# Nanobody design against WbuC

The target is WbuC from Enterobacteriaceae (possibly one domain of it): MKVSFVSQDDFENLIQEAFASVRLRSHLLLHESPNDAVQRIMIGLVKGTYIPPHFHEFQHQWEHFHVFQGEVELMLFDSNGCLNKKVILGGQSKNIIAQISPLTPHTLVCRSPTAVIMEIKEGPFDEKCAKVIPSWSYSEDYSILSRDRIIAMMGQLSIGDRFSL

Starting nanobody, numbered sequentially along the chain: EVQLVESGGGLVQAGGSLRLFCAASGFTLSGAYVAWLRQAPGKRREWVALIDTDSETAYADSVKDRFTISRDNAKNTVSLQMNSLKPEDTAIYFCARQMPDGSVLWGQGTQVTVSS

A model of the two together, with the target as the first chain:
């Protein structure tokens, strides 16, 4: 029987790789191929990483997030880009895990200096159909200066506010 | 020219303390995301402490409660206070900042040696 482990050393490496990454986040894939039935991804995050609000259009594309270290904020939007819910996961929060239905626009914001989370989702993974970026969202193709402005705006959103610079 | 320069390293006995400084020239550290990392001989570089844009801090488990990172905006420095030093803290210590273009600016490093 072959077994593999994720340890505290892996968490430290994820954080270091995230800090050195243009996107301020890093990934460790626990599944062997994009075709695996269950995709399991460890993610290192540093504050300032920008994950565009997105959703998954097919019925099987739920997502599970589990926070191992730090705090992240889950933000949920309506179809027009108005924030309708935000929830802290991890840290001192009572909420540790979130599971998100398909067709639900959402993002995560790293609220602590660093965080380590796991994402679980149903495979197979197809890059072309992995997620949908709504028209009111901003893609990650923006420069780091644009990223910093978007992150600052996200920090000021209240329930009912539109996701907009 | 933009630079980060570390100082304050040296030889210290186990149980002792050192304070490292990271000084920036050519840009400001105020509001910057700054990290201290270290590399021991034969090991990968590992993060030690971080101070984010809101001056909130995080520490690697191996140094938690012994090391303190802080920022002095007036002097344009970030410092690392290292207490209760152990031989395993022996390493070259680097400060680093992610630059607006996405690259990471590293200092040249300062040697810390903890003798038993």
């Amino acid at each position: 029987m072959k077994v593999s482990f994720v340890s505290q050393d892996d968490f430290e490496n994820l954080i270091q790789e995230a800090f050195a990454s243009v996107r301020l986040r890093s990934h460790l894939l626990l599944h062997e191929s994009p075709n695996d039935a269950v995709q399991r991804i460890m993610i290192g995050l540093v504050k300032g990483t920008y994950i565009p609000p997105h959703f998954h259009e097919f019925q099987h594309q739920w997502e599970h997030f589990h926070v191992f270290q730090g705090e992240v904020e889950l933000m949920l939007f309506d179809s027009n880009g108005c924030l309708n819910k935000k929830v802290i996961l991890g840290g001192q929060s009572k909420n540790i895990i979130a599971q998100i239905s398909p067709l639900t626009p959402h993002t995560l914001v790293c609220r602590s200096p660093t965080a380590v989370i796991m994402e679980i989702k149903e495979g197979p993974f197809d890059e072309k159909c992995a997620k949908v970026i709504p028209s009111w969202s901003y893609s990650e193709d923006y420069s780091i200066l644009s990223r910093d402005r978007i992150i600052a705006m996200m920090g000021q959103l209240s329930i009912g506010d539109r996701f907009s610079l | 020219e933009v630079q980060l320069v570390e100082s304050g390293g040296g030889l210290v006995q186990a149980g002792g303390s050192l304070r490292l400084f990271c000084a920036a020239s050519g840009f400001t550290l105020s509001g910057a995301y700054v990290a201290w990392l270290r590399q021991a001989p034969g090991k990968r570089r590992e993060w030690v402490a971080l101070i984010d844009t809101d001056s909130e801090t995080a520490y690697a488990d191996s140094v938690k409660d012994r090391f303190t990172i802080s920022r002095d905006n007036a002097k344009n420095t970030v410092s690392l206070q290292m207490n209760s030093l152990k031989p395993e803290d022996t390493a070259i210590y680097f400060c680093a900042r992610q630059m607006p273009d996405g690259s990471v600016l590293w200092g040249q490093g300062t040697q810390v040696t903890v003798s038993s």

All structures and binding changes here are computed predictions, and none has been confirmed by measurement.

## Trial 1: G102A

Basically, G102A pushes predicted binding downward. Binder G102, in CDR3, only grazes target V22, and the alanine variant has no reliable pose. The loop may need glycine's flexibility or lack room for a side chain.

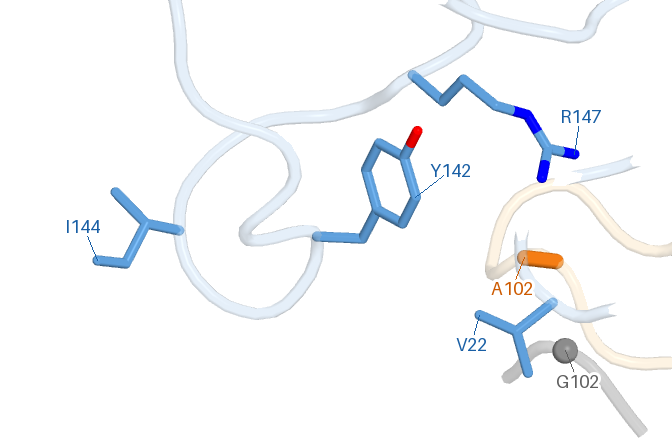
G102A beside target V22, Y142, I144 and R147, with the old residue gray, the new one orange and the target blue. Throughout, dashed lines are the polar contacts of just the one model drawn; the text counts only contacts that most of the models share.

## Trial 2: T57N

The T57N variant is predicted to bind much less tightly than the parent, the best design so far. Binder T57, in CDR2, brushes target P113, while the variant cannot be placed with confidence. So light a contact does not explain the loss, though threonine's β-branched shape may support the loop.

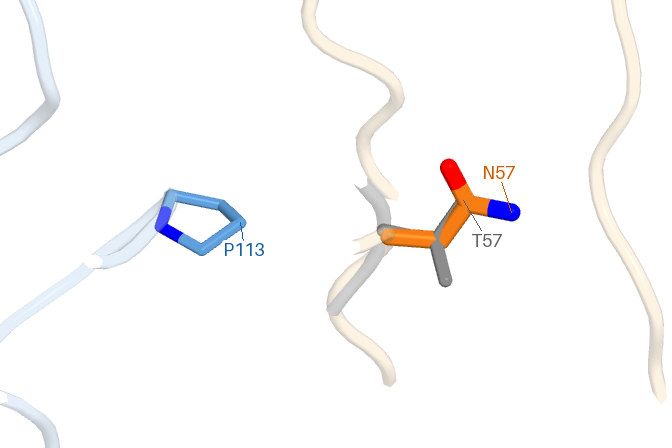
T57N, laid onto the parent's pose, with target P113.

## Trial 3: G102S

The thing to know about G102S is that it greatly weakens the modelled interaction. Serine replaces the glycine near target V22 and, like alanine, leaves the pose uncertain. Both a polar and a nonpolar replacement fare poorly, suggesting that even a small side chain is unwelcome.

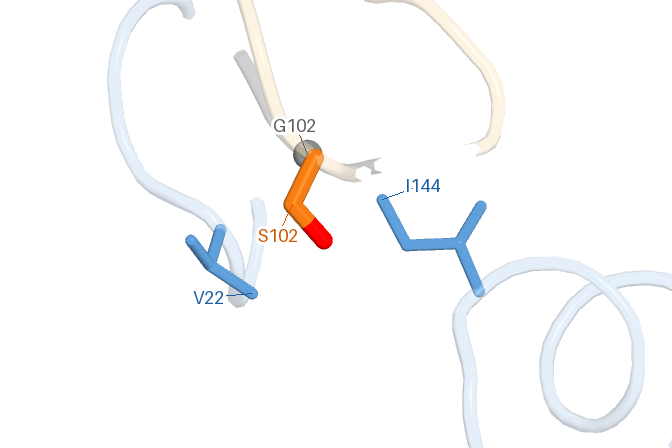
G102S near target V22 and I144.

## Trial 4: D101L

With D101L, predicted binding weakens. Binder D101, in CDR3, makes no lasting contact with the target, and the leucine variant has no dependable pose. The contacts offer no explanation for the drop.

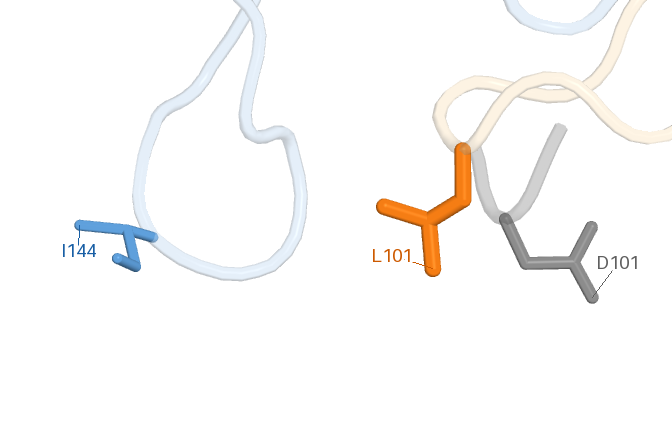
D101L with target I144.

## Trial 5: D52G+D54N

The binder with D52G+D54N is a much weaker predicted hit than the parent. Both CDR2 aspartates form salt bridges with target K47, and binder D52 also rests against K47 and P113. The variant, whose pose is unresolved, gives up both charges and the whole side chain at 52. Neither mutation can be blamed individually.

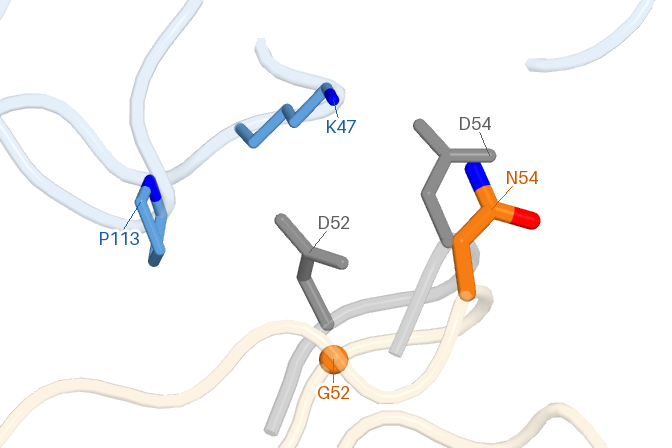
D52G+D54N beside target K47 and P113.

## Trial 6: T53A

T53A likely disfavors complex formation. Binder T53 sits between those aspartates and has only a glancing contact with target K47. With alanine, no clear binding mode emerges. Threonine may help shape CDR2, but the contacts do not show this.

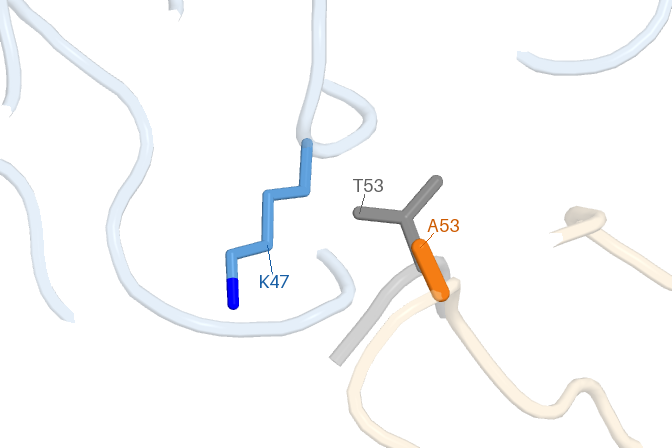
T53A near target K47.

## Trial 7: Q98R

Basically, Q98R pushes predicted binding upward, and the variant becomes the parent. Binder Q98, in CDR3, hydrogen-bonds to the backbone of target S21 and lies against L24. Arginine keeps both contacts, packs against target F19 and hydrogen-bonds to its backbone as well. A longer side chain with a donor at its tip seems to suit this spot, even though it brings positive charge close to target R147.

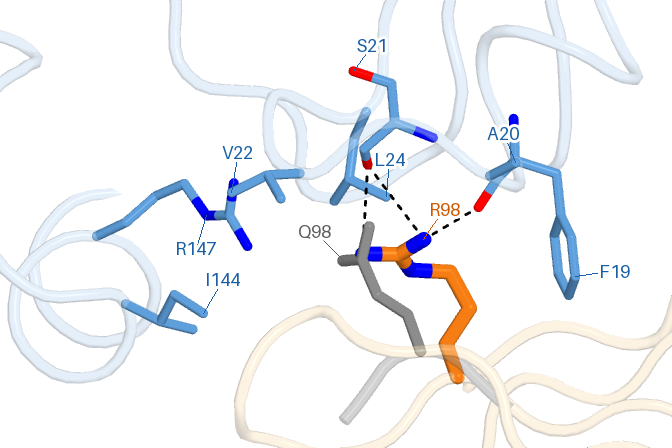
Q98R among target F19, S21, L24 and R147.

## Trial 8: A96L

The A96L variant is expected to bind far less tightly than the parent. Binder A96, at the base of CDR3, sets its methyl group against target F19. Leucine yields no trustworthy pose, probably because a larger side chain crowds the ring.

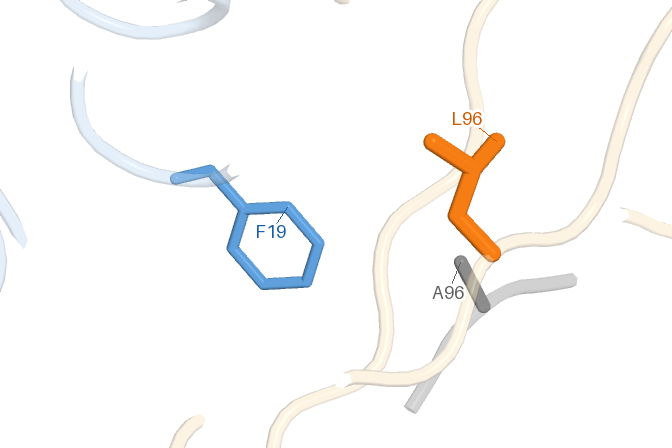
A96L against target F19.

## Trial 9: T57V+R98K

The thing to know about T57V+R98K is that it strengthens the modelled interaction, so both mutations carry forward. Valine keeps threonine's branched shape and its faint contact with target P113. Lysine retains arginine's hydrogen bonds to the backbone of target F19 and S21 and its packing against F19 and L24, without the close approach to R147. Elsewhere, binder E46 loses a backbone hydrogen bond to target Q16. Reduced charge repulsion is a plausible reason for the gain, but neither mutation is tested alone.

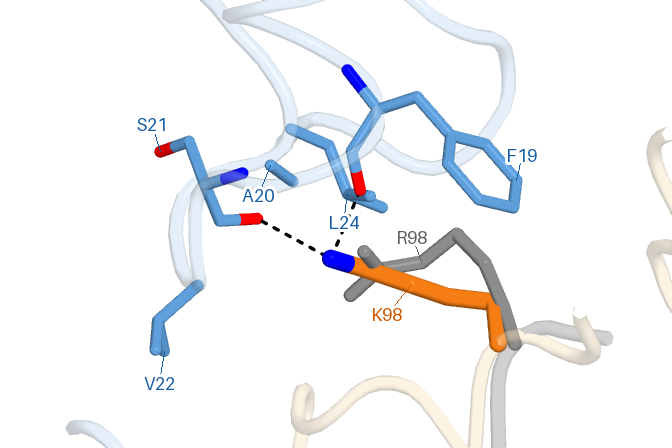
R98K among target F19, A20, S21, V22 and L24.

## Trial 10: A96I+G102S

With A96I+G102S, predicted binding weakens sharply. In the parent, binder A96 meets target F19, while G102 skims S21, V22, I144 and R147. The variant has no well-defined pose. G102S was already costly alone, so isoleucine's share is unknown, although it could crowd F19 as leucine seems to.

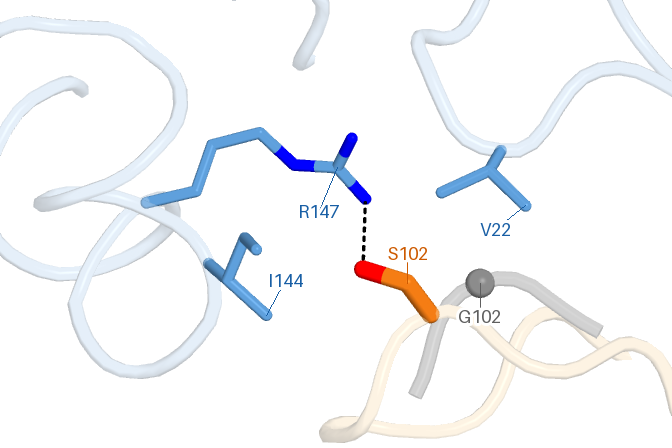
G102S near target V22, I144 and R147.

## Trial 11: D52Q

The binder with D52Q is a far weaker predicted hit than the parent. Binder D52 nestles against target K47 and P113 and pairs with the lysine's charge, whereas the glutamine variant cannot be positioned reliably. Glutamine is both neutral and longer, and the extra length may fit poorly here.

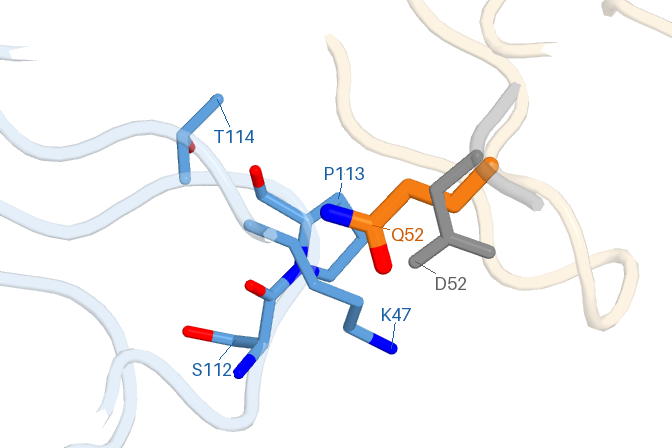
D52Q, laid onto the parent's pose, with target K47, S112, P113 and T114.

## Trial 12: Y33I

Y33I likely favors complex formation by a wide margin, and it joins the parent. Binder Y33, in CDR1, packs against target F19 and V46 and hydrogen-bonds to the P113 backbone. Isoleucine gives up that bond, keeps the packing and also reaches target L24. Binder L37 now leans on target Q16 too. A compact aliphatic side chain apparently fits this hydrophobic patch well enough to outweigh the lost bond.

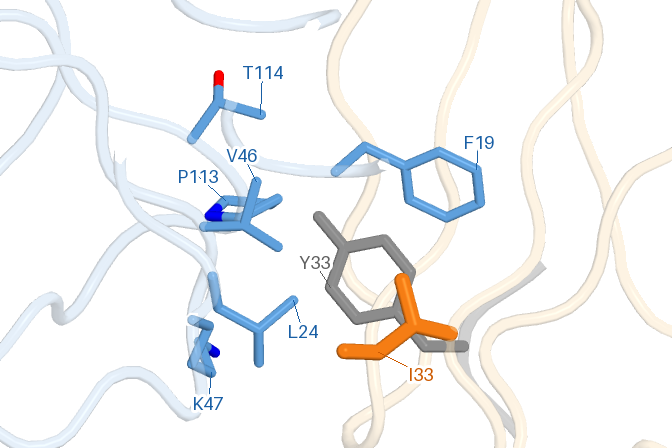
Y33I with target F19, L24, V46 and P113.

## Trial 13: A35F

Basically, A35F pushes predicted binding steeply downward. Binder A35, in CDR1, lies against target F19, and phenylalanine leaves no credible pose. As at position 96, a bulky side chain probably takes up space that the target's ring needs.

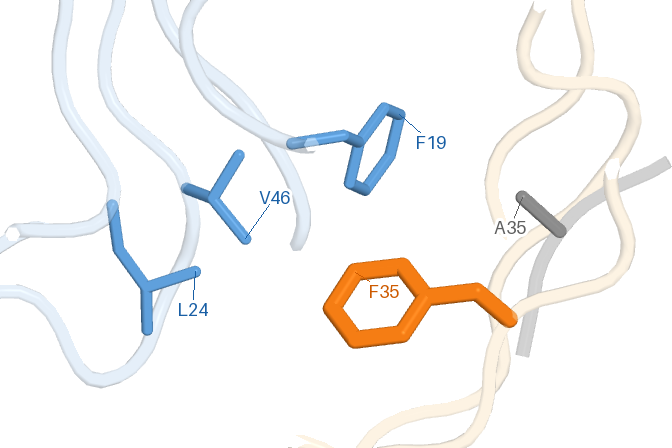
A35F beside target F19, L24 and V46.

## Trial 14: D52P

The D52P variant is predicted to bind less tightly than the parent. Proline still rests on target P113 but loses both the packing and the salt bridge with K47. Binder D54 picks up packing against target K47, and binder L50 against F19, without making up the difference. Proline's rigid, nonpolar ring may be a poor substitute for a short polar side chain in this loop.

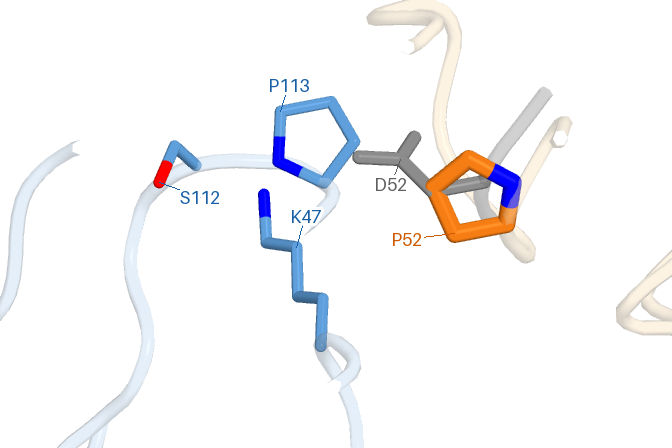
D52P with target K47, S112 and P113.

## Trial 15: I33R+K98Q

The thing to know about I33R+K98Q is that it severely weakens the modelled interaction. Binder R33 keeps the packing against target F19, L24 and V46 and adds a hydrogen bond to the K47 backbone, but it puts a charge in a hydrophobic patch, near the positive R147. Binder Q98 keeps lysine's contacts apart from the hydrogen bond to the backbone of target A20. Binder L50 gains contact with target F19. Charge burial, repulsion and the lost bond could all contribute, and this trial cannot separate them.

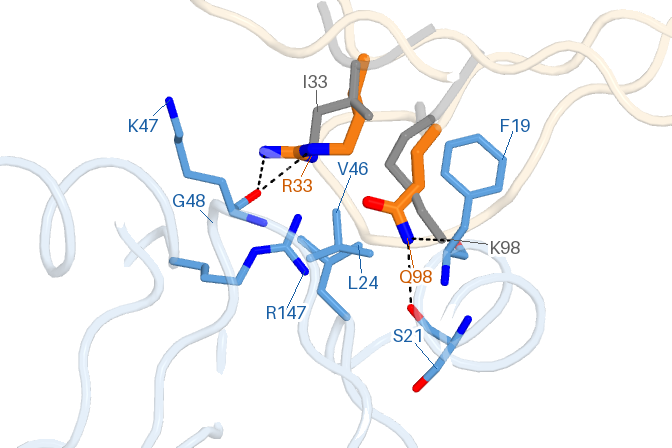
I33R+K98Q among target F19, S21, L24, V46, K47 and R147.

## Trial 16: D52N

With D52N, predicted binding holds about steady, and the parent stays. Asparagine loses the salt bridge and only brushes target K47 and P113, while binder I33 loses its packing against target V46. Since asparagine matches aspartate in size, and glutamine and proline both fare worse, shape and polarity appear to matter more than charge at 52.

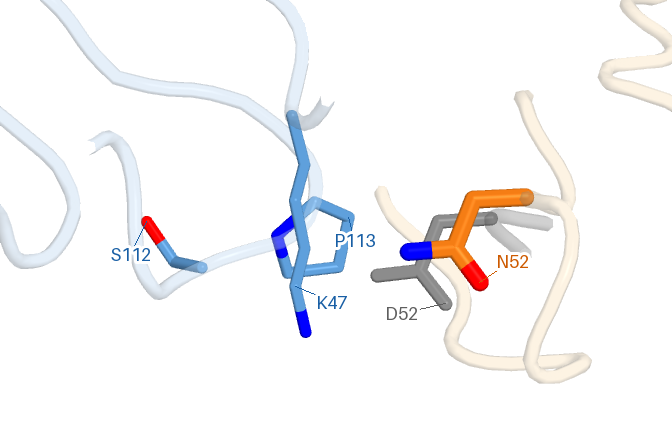
D52N with target K47, S112 and P113.

## Best design

The best design carries Y33I+T57V+Q98K relative to the start. It is predicted to bind far better, with a confidently modelled interface.

Sequence: EVQLVESGGGLVQAGGSLRLFCAASGFTLSGAIVAWLRQAPGKRREWVALIDTDSEVAYADSVKDRFTISRDNAKNTVSLQMNSLKPEDTAIYFCARKMPDGSVLWGQGTQVTVSS

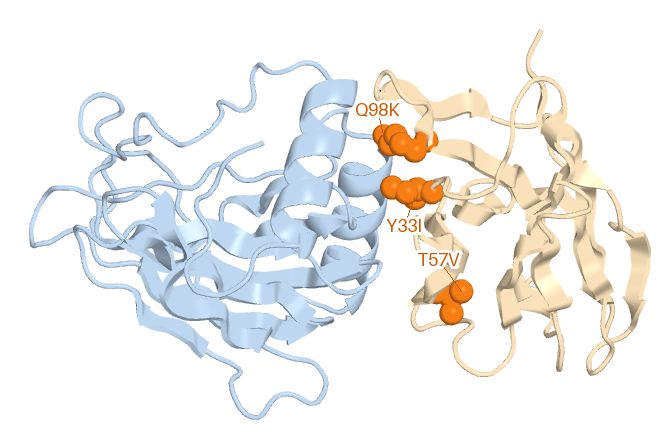
The final complex, with the target pale blue, the binder pale orange and the side chains that differ from the start as orange spheres.

## What the target wants

The predictions favor a close hydrophobic fit around target F19. Binder 33 does best with isoleucine, which spans target F19, L24 and V46. Alanines at binder 35 and 96 leave room for the ring, and V104 also packs against it. Binder 98 suits a long hydrogen-bond donor, lysine in the best design, that reaches the backbone of target F19, A20 and S21.

At target K47 and P113, the models favor a short polar residue, aspartate or asparagine, at binder 52, with D54 and E56 supplying salt bridges to K47. Threonine at 53 and a β-branched residue at 57 appear helpful despite little contact. Framework residues L37, R45, W47 and D61 hold the target helix from Q8 to Q16, though no trial tests them.

The predictions argue against bulk at binder 35 or 96, a side chain at 102, glutamine or proline at 52, asparagine at 57 and leucine at 101. Positive charge close to target R147 also deserves caution, although its effect is never isolated.